A tyrosine sat on a loop at one side of our site, next to a stretch of largely hydrophobic sheet, with two phenylalanines on a helix beyond. The site belonged to a glyoxalase, and the binder set against it was a minibinder of 63 residues.

The target's sequence was: MFVNLPVESLPRSVAFFTALGFQFNPVYTDENATCLILGENIFAMLLVKPFFQGFSHKPVCDTASAAETITALAVDSRDEVDALIDKARAAGAQISSEAKDDGFMYQHGFADLDGRLWEIFHSSGTPG

The binder began as: SERRAARRVMAQARRETGGDQFPVMAANMLVQLILNNPDRDEFTLIPYRLTRRNADFFLERIQ

Predicted starting complex, target first:
């Protein structure tokens, strides 16, 4: 799966997601785009806004002031949720107010540097 | 037609890469860009450059 995400600054986004511990595919990186690896067969192409605009006559969404999508990422433990949120905070993300613990799911969210919403979660597989 | 040109580009990309999802996706994005922008004749996204000449497209590997 590939999802195309417009970003204000490729270097800024690369530094942010690298600080979170994500990897990039270095072969598929140029001045217009880079490939963020989110999981097995899950990729986000981070594109400079002028390049992204070439795909559509619609204006590029202003995610600083509007929500469009929430990207949810599964991790292997509650501690990994907290660790990733701590890295996001240190990298300048806006952290959502509180972790949410529903017994069967532990989740916490952040807005990245372009204002896009992410949720990091761990499912225990045991209803609480 | 440019539709036919687009199909040839995609067949070339699949053939040359053995269907590797990354360069095939890059080629597809360039095809979408060139079809969506009739006033522009060249787009680049590693590892490819796609050029329009008349009603035909030329896919060139640049990496």
């Amino acid at each position: 799966m590939f999802v195309n995400l417009p970003v204000e600054s490729l270097p800024r986004s690369v530094a942010f997601f690298t600080a979170l511990g994500f990897q990039f595919n270095p072969v598929y990186t140029d001045e217009n785009a880079t490939c963020l690896i989110l999981g097995e067969n899950i990729f986000a192409m981070l594109l400079v806004k002028p390049f992204f605009q070439g795909f559509s006559h619609k204006p590029v969404c202003d995610t600083a002031s509007a929500a469009e999508t929430i990207t949810a990422l599964a991790v292997d433990s509650r501690d990994e949720v907290d660790a990733l949120i701590d890295k996001a905070r240190a990298a300048g993300a806006q952290i959502s107010s509180e972790a949410k613990d529903d017994g069967f799911m532990y989740q916490h969210g952040f807005a990245d540097l372009d204002g896009r919403l992410w949720e990091i979660f761990h499912s225990s597989g045991t209803p609480g | 037609s440019e539709r036919r040109a687009a199909r040839r580009v995609m067949a070339q990309a699949r053939r040359e890469t053995g269907g590797d999802q990354f360069p095939v996706m890059a080629a597809n994005m360039l095809v979408q860009l060139i079809l969506n922008n009739p006033d522009r004749d060249e787009f680049t996204l590693i590892p490819y450059r796609l050029t329009r000449r008349n009603a035909d497209f030329f896919l060139e590997r640049i990496q």

Every structure here was predicted, and each change's effect was inferred from the modelled interface rather than measured.

At the outset, the binder's second helix ran from that tyrosine, the target's Y28, across the sheet to the target's F51 and F55. A binder strand and loop lay near the target's D30. A script made each mutant from the best design so far, the incumbent.

The first mutant, F22→L, changed a second-helix residue whose ring lay among the target's F2, Y28, C35 and F43. It was predicted to bind more weakly. No reliable pose emerged, so we can only suppose that leucine filled this aromatic pocket less well than a flat ring.

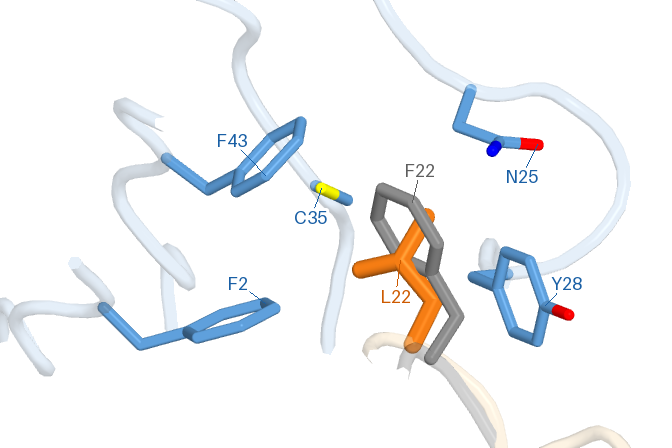
F22→L, with the old side chain gray, the new one orange, and the target's F2, N25, Y28, C35 and F43 blue. Dashes in these pictures mark polar contacts in a single prediction; the description keeps to bonds found in a majority of the models.

Next came A13→V + Q32→R. The alanine, in the first helix, had no steady target contact, while the glutamine rested on the target's F55. Predicted binding tightened, and the pair became the incumbent. Arginine stayed on F55, valine found no partner, and the binder's A26 now met the target's Y28. The helix may have settled differently, through either replacement.

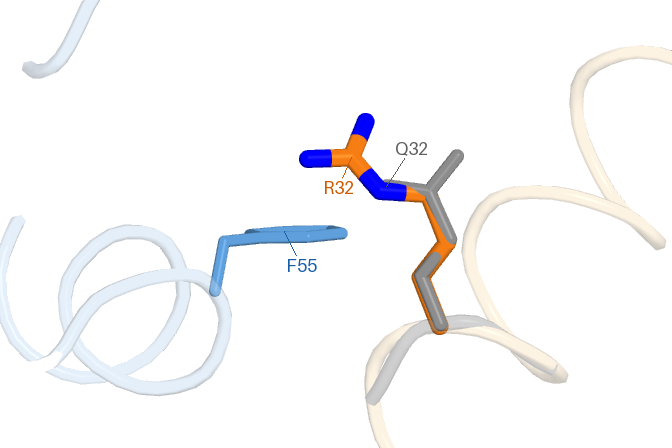
Q32→R beside the target's F55.

In Q21→M + F22→W, the glutamine had touched the target's F2 and hydrogen-bonded to its N41, and the phenylalanine had occupied the aromatic pocket. The prediction was for weaker binding. Methionine lay against the target's F2 and F43 without the hydrogen bond, and tryptophan remained in the pocket. The lost bond or the bulkier ring could have been responsible.

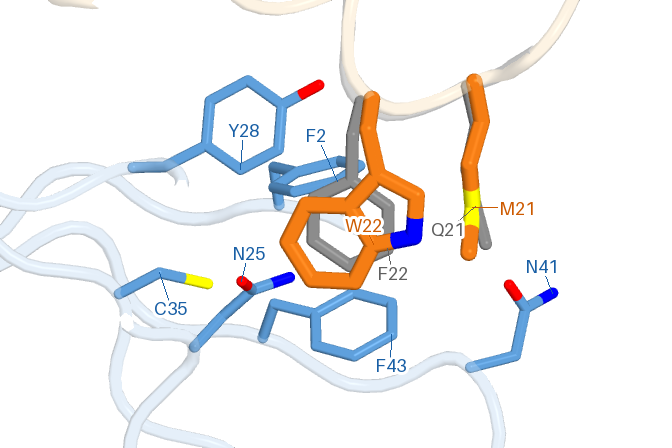
Q21→M + F22→W among the target's F2, N25, Y28, C35, N41 and F43.

F22→H exchanged the ring touching the target's F2, N25, Y28 and F43 for a smaller, polar one. This mutant was predicted to bind far more weakly. Histidine kept those neighbours except N25, and the binder's M25 lost the target's M45. Aromatic character alone was apparently insufficient.

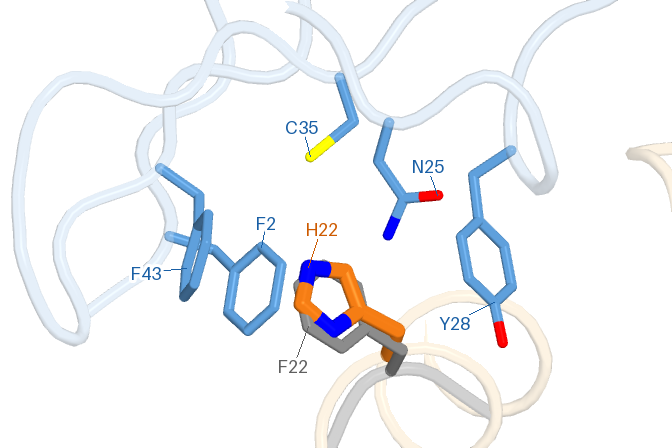
F22→H with the target's F2, N25, Y28, C35 and F43.

P23→A + N36→L replaced a proline that grazed the target's Y28 and an asparagine hydrogen-bonded to the backbone of its G54. Predicted binding was about the same, and the incumbent stayed. Alanine made a backbone hydrogen bond to Y28, while leucine traded the G54 bond for contact with the target's F55. A gain and a loss may have cancelled.

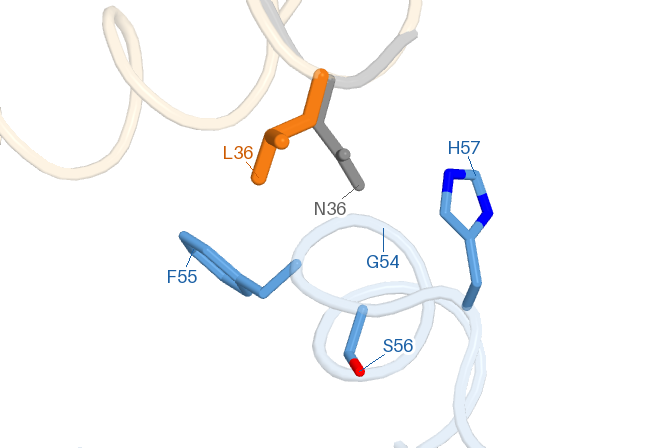
N36→L near the target's G54, F55, S56 and H57.

With Q21→W + I46→K, the glutamine bonded to the target's N41 changed alongside a loop isoleucine that leaned on the target's D30 and made a backbone hydrogen bond to it. Modelled binding was much weaker. Tryptophan met the target's F2 and F43 but lost N41; lysine kept the backbone bond and added the target's T29. The missing N41 bond was again a suspect, though neither replacement was tested alone.

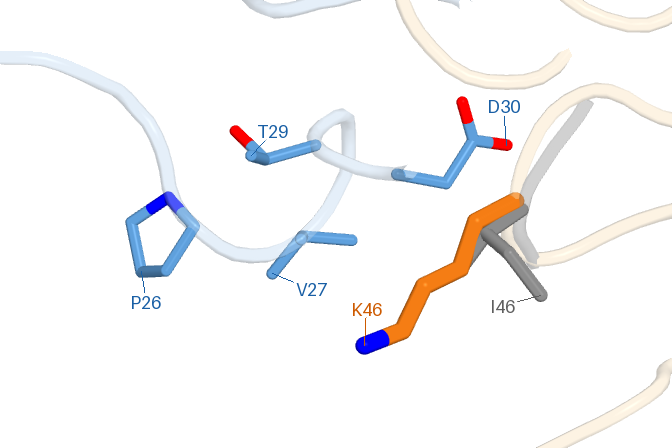
I46→K beside the target's P26, V27, T29 and D30.

P23→A + I34→L returned to the proline at the edge of the target's Y28, along with a second-helix isoleucine lacking steady target contact. The mutant was predicted to bind more tightly and took over as incumbent. Alanine's backbone bond to Y28 reappeared, and leucine stayed off the interface. Removing proline frees a backbone NH, which plausibly helped, but leucine may have contributed within the binder.

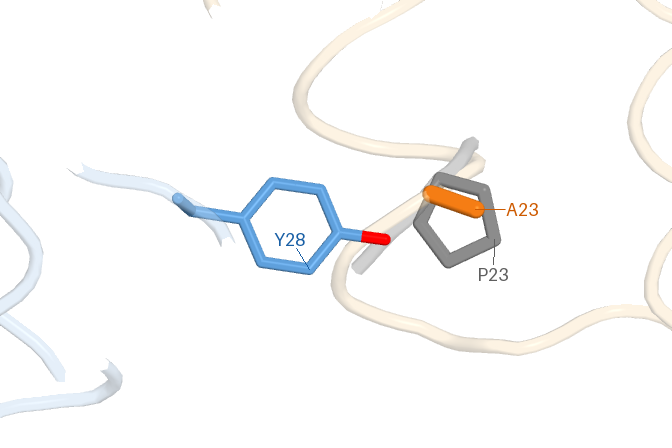
P23→A next to the target's Y28.

N36→Q + L45→V lengthened the asparagine bonded to the target's G54 and shortened a strand leucine that brushed its D30, A33 and F51. Far weaker binding was predicted. Valine rested on F51, but glutamine only skimmed the target, without the G54 bond. That bond probably depended on asparagine's reach, although its share of the loss was unclear.

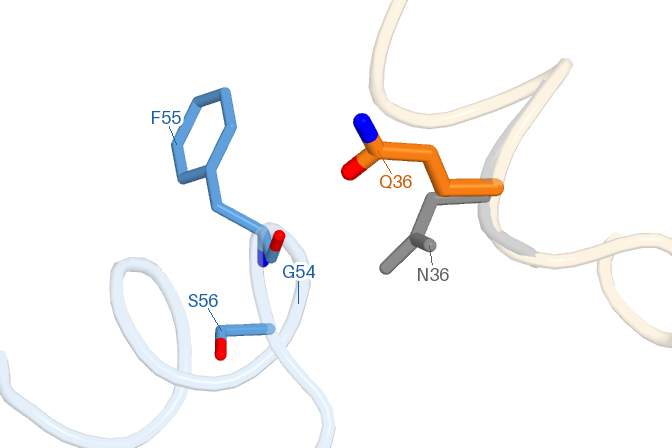
N36→Q with the target's G54, F55 and S56.

Then came Q21→E + M29→L. The glutamine had engaged the target's F2, F43 and N41, and the methionine had spanned its L47 and F55. This pair was predicted to bind much more weakly. Glutamate retained only F2, and leucine only F55. A charge beside hydrophobic residues, a shorter reach, or both may have hurt.

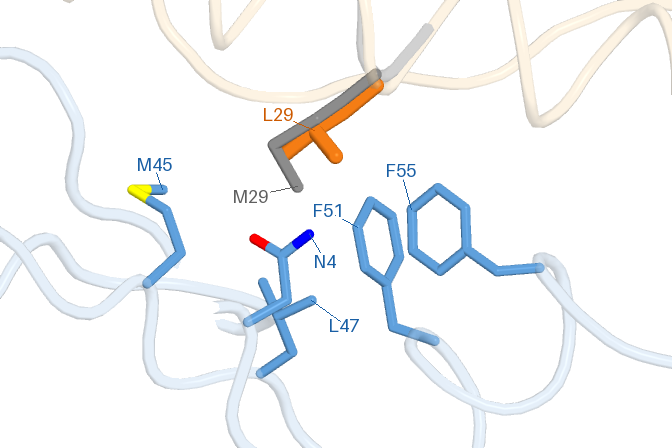
M29→L among the target's N4, M45, L47, F51 and F55.

F22→I + N36→Q altered both the ring in the aromatic pocket and the amide bonded to the target's G54. Computed binding weakened sharply, and the binder could not be placed with confidence. Both positions had figured in earlier losses, so either could have contributed.

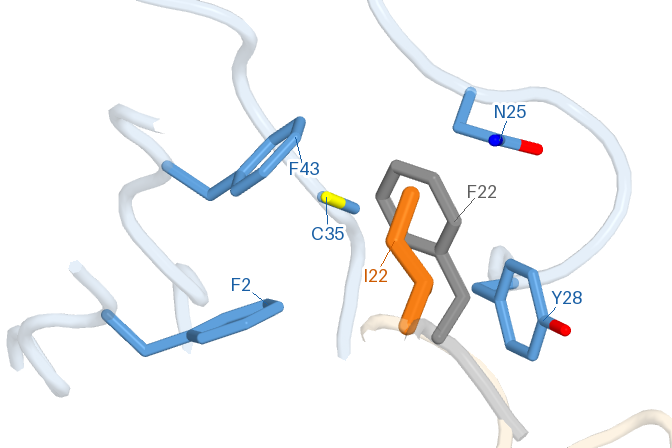
F22→I with the target's F2, N25, Y28, C35 and F43.

M29→Y + R32→K changed two residues lying against the target's F55, the methionine also reaching its L47. The mutant was expected to bind far more weakly. With no dependable pose, contacts offered no explanation, though a rigid tyrosine might fit poorly where flexible methionine had lain.

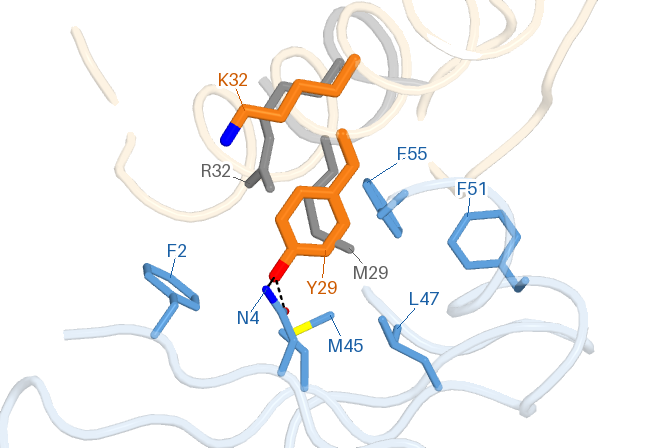
M29→Y + R32→K near the target's F2, N4, M45, L47, F51 and F55.

F22→V + L45→I put beta-branched residues in place of the pocket phenylalanine and the leucine lightly touching the target's D30, A33 and F51. Predicted binding was much weaker, again without a trustworthy pose. Valine probably left the pocket underfilled, but isoleucine's effect could not be separated.

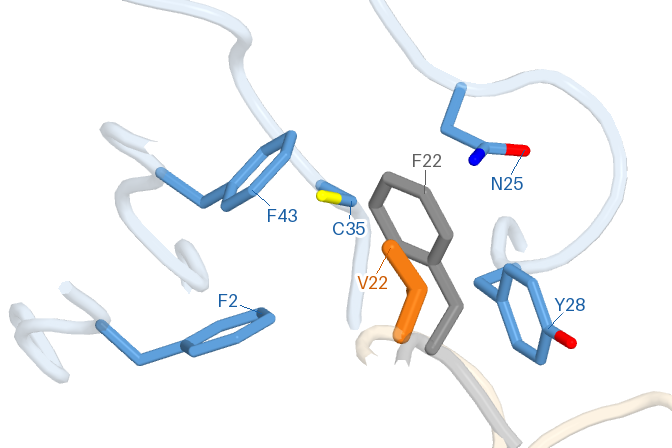
F22→V amid the target's F2, N25, Y28, C35 and F43.

R61→W concerned a third-strand arginine with no lasting target contact. The mutant was predicted to bind more weakly. Tryptophan made no steady contact either, yet the binder's P47 lost the target's V27. The effect was presumably indirect, by a route the contacts did not reveal.

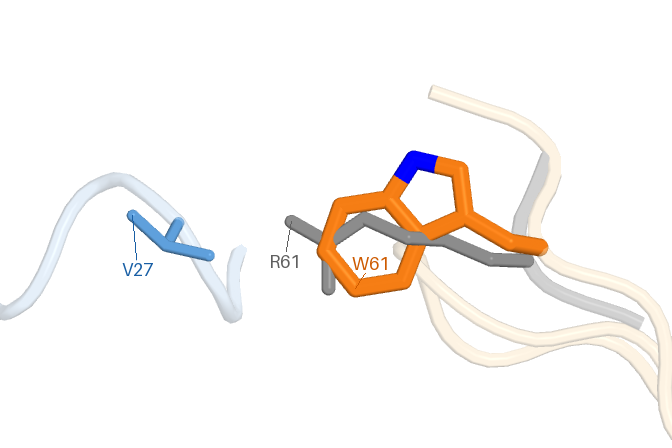
R61→W and the target's V27.

L45→D placed an acid where leucine had skimmed the target's D30, A33 and F51. Binding came out far weaker in the prediction. Aspartate touched F51 but sat close to D30, suggesting repulsion between like charges. The binder's M25 and P47 also lost the target's M45 and V27, respectively.

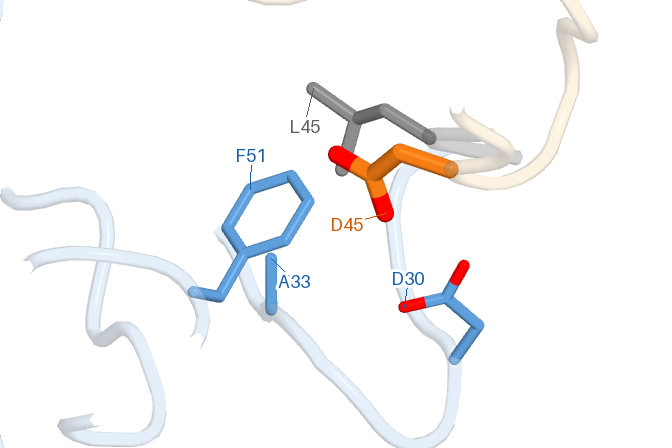
L45→D beside the target's D30, A33 and F51.

I46→G removed the loop side chain that had leaned on the target's D30. Tighter binding was predicted, and this mutant became the incumbent. The backbone bond to D30 survived, and the binder's Y48 now lay against the target's Y28. Glycine's flexibility may have let the loop bring those tyrosines together.

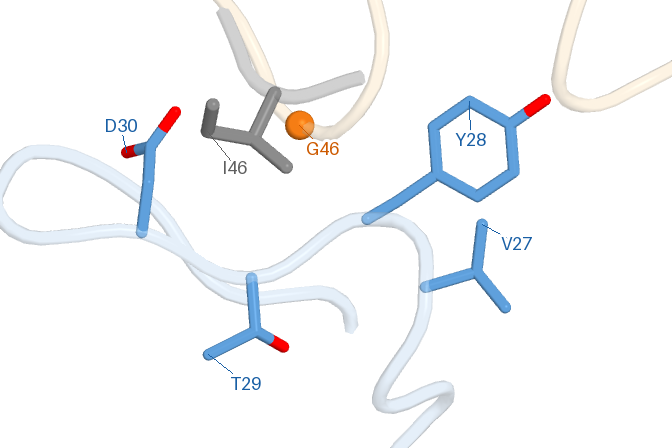
I46→G along the target's V27, Y28, T29 and D30.

In F22→N + T44→M, the phenylalanine had contacted the target's F2, N25, Y28, C35 and F43, while the threonine only grazed its D30 and F51. The pair was predicted to bind far more weakly. Asparagine kept just F2 and Y28, methionine remained peripheral, and the binder's M25 and Y48 lost the target's M45 and Y28, respectively. The missing ring seemed the likelier cause, though it was not isolated here.

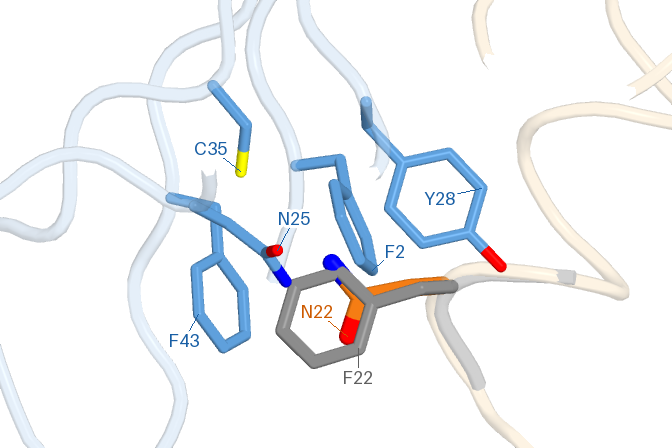
F22→N with the target's F2, N25, Y28, C35 and F43.

The best design overall thus carried A13→V + P23→A + Q32→R + I34→L + I46→G. It was predicted to bind far more tightly than the start, with a confidently modelled interface.

Its sequence was: SERRAARRVMAQVRRETGGDQFAVMAANMLVRLLLNNPDRDEFTLGPYRLTRRNADFFLERIQ

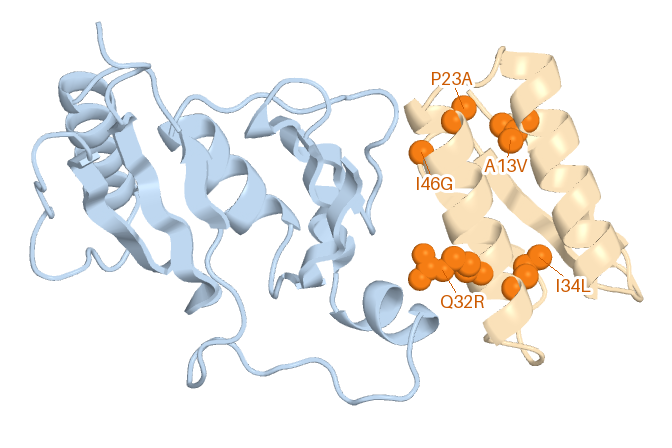
The whole final complex, with the target pale blue, the binder pale orange, and side chains differing from the start as orange spheres.

So what did this target want? Above all, the predictions favored phenylalanine at binder position 22, in the pocket beside the target's Y28. Every mutant with an aliphatic, polar or larger residue there fared worse. Along the same helix, the favored design kept methionines at 25 and 29 over the target's sheet, and R32 and L33 against the target's F55. Neutral amides supplied hydrogen bonds, from the binder's Q21 to the target's N41 and from the binder's N36 and N37 to the target's G54 backbone. Of these supporting positions, 25, 33 and 37 were never varied, and the rest changed only in pairs.

Near the target's loop, the predictions favored small residues bonding through their backbones: glycine at binder position 46 and, less certainly, alanine at 23. They argued against an acid at binder position 45, close to the target's D30, and against assuming that a position without target contacts, such as 61, was free to change.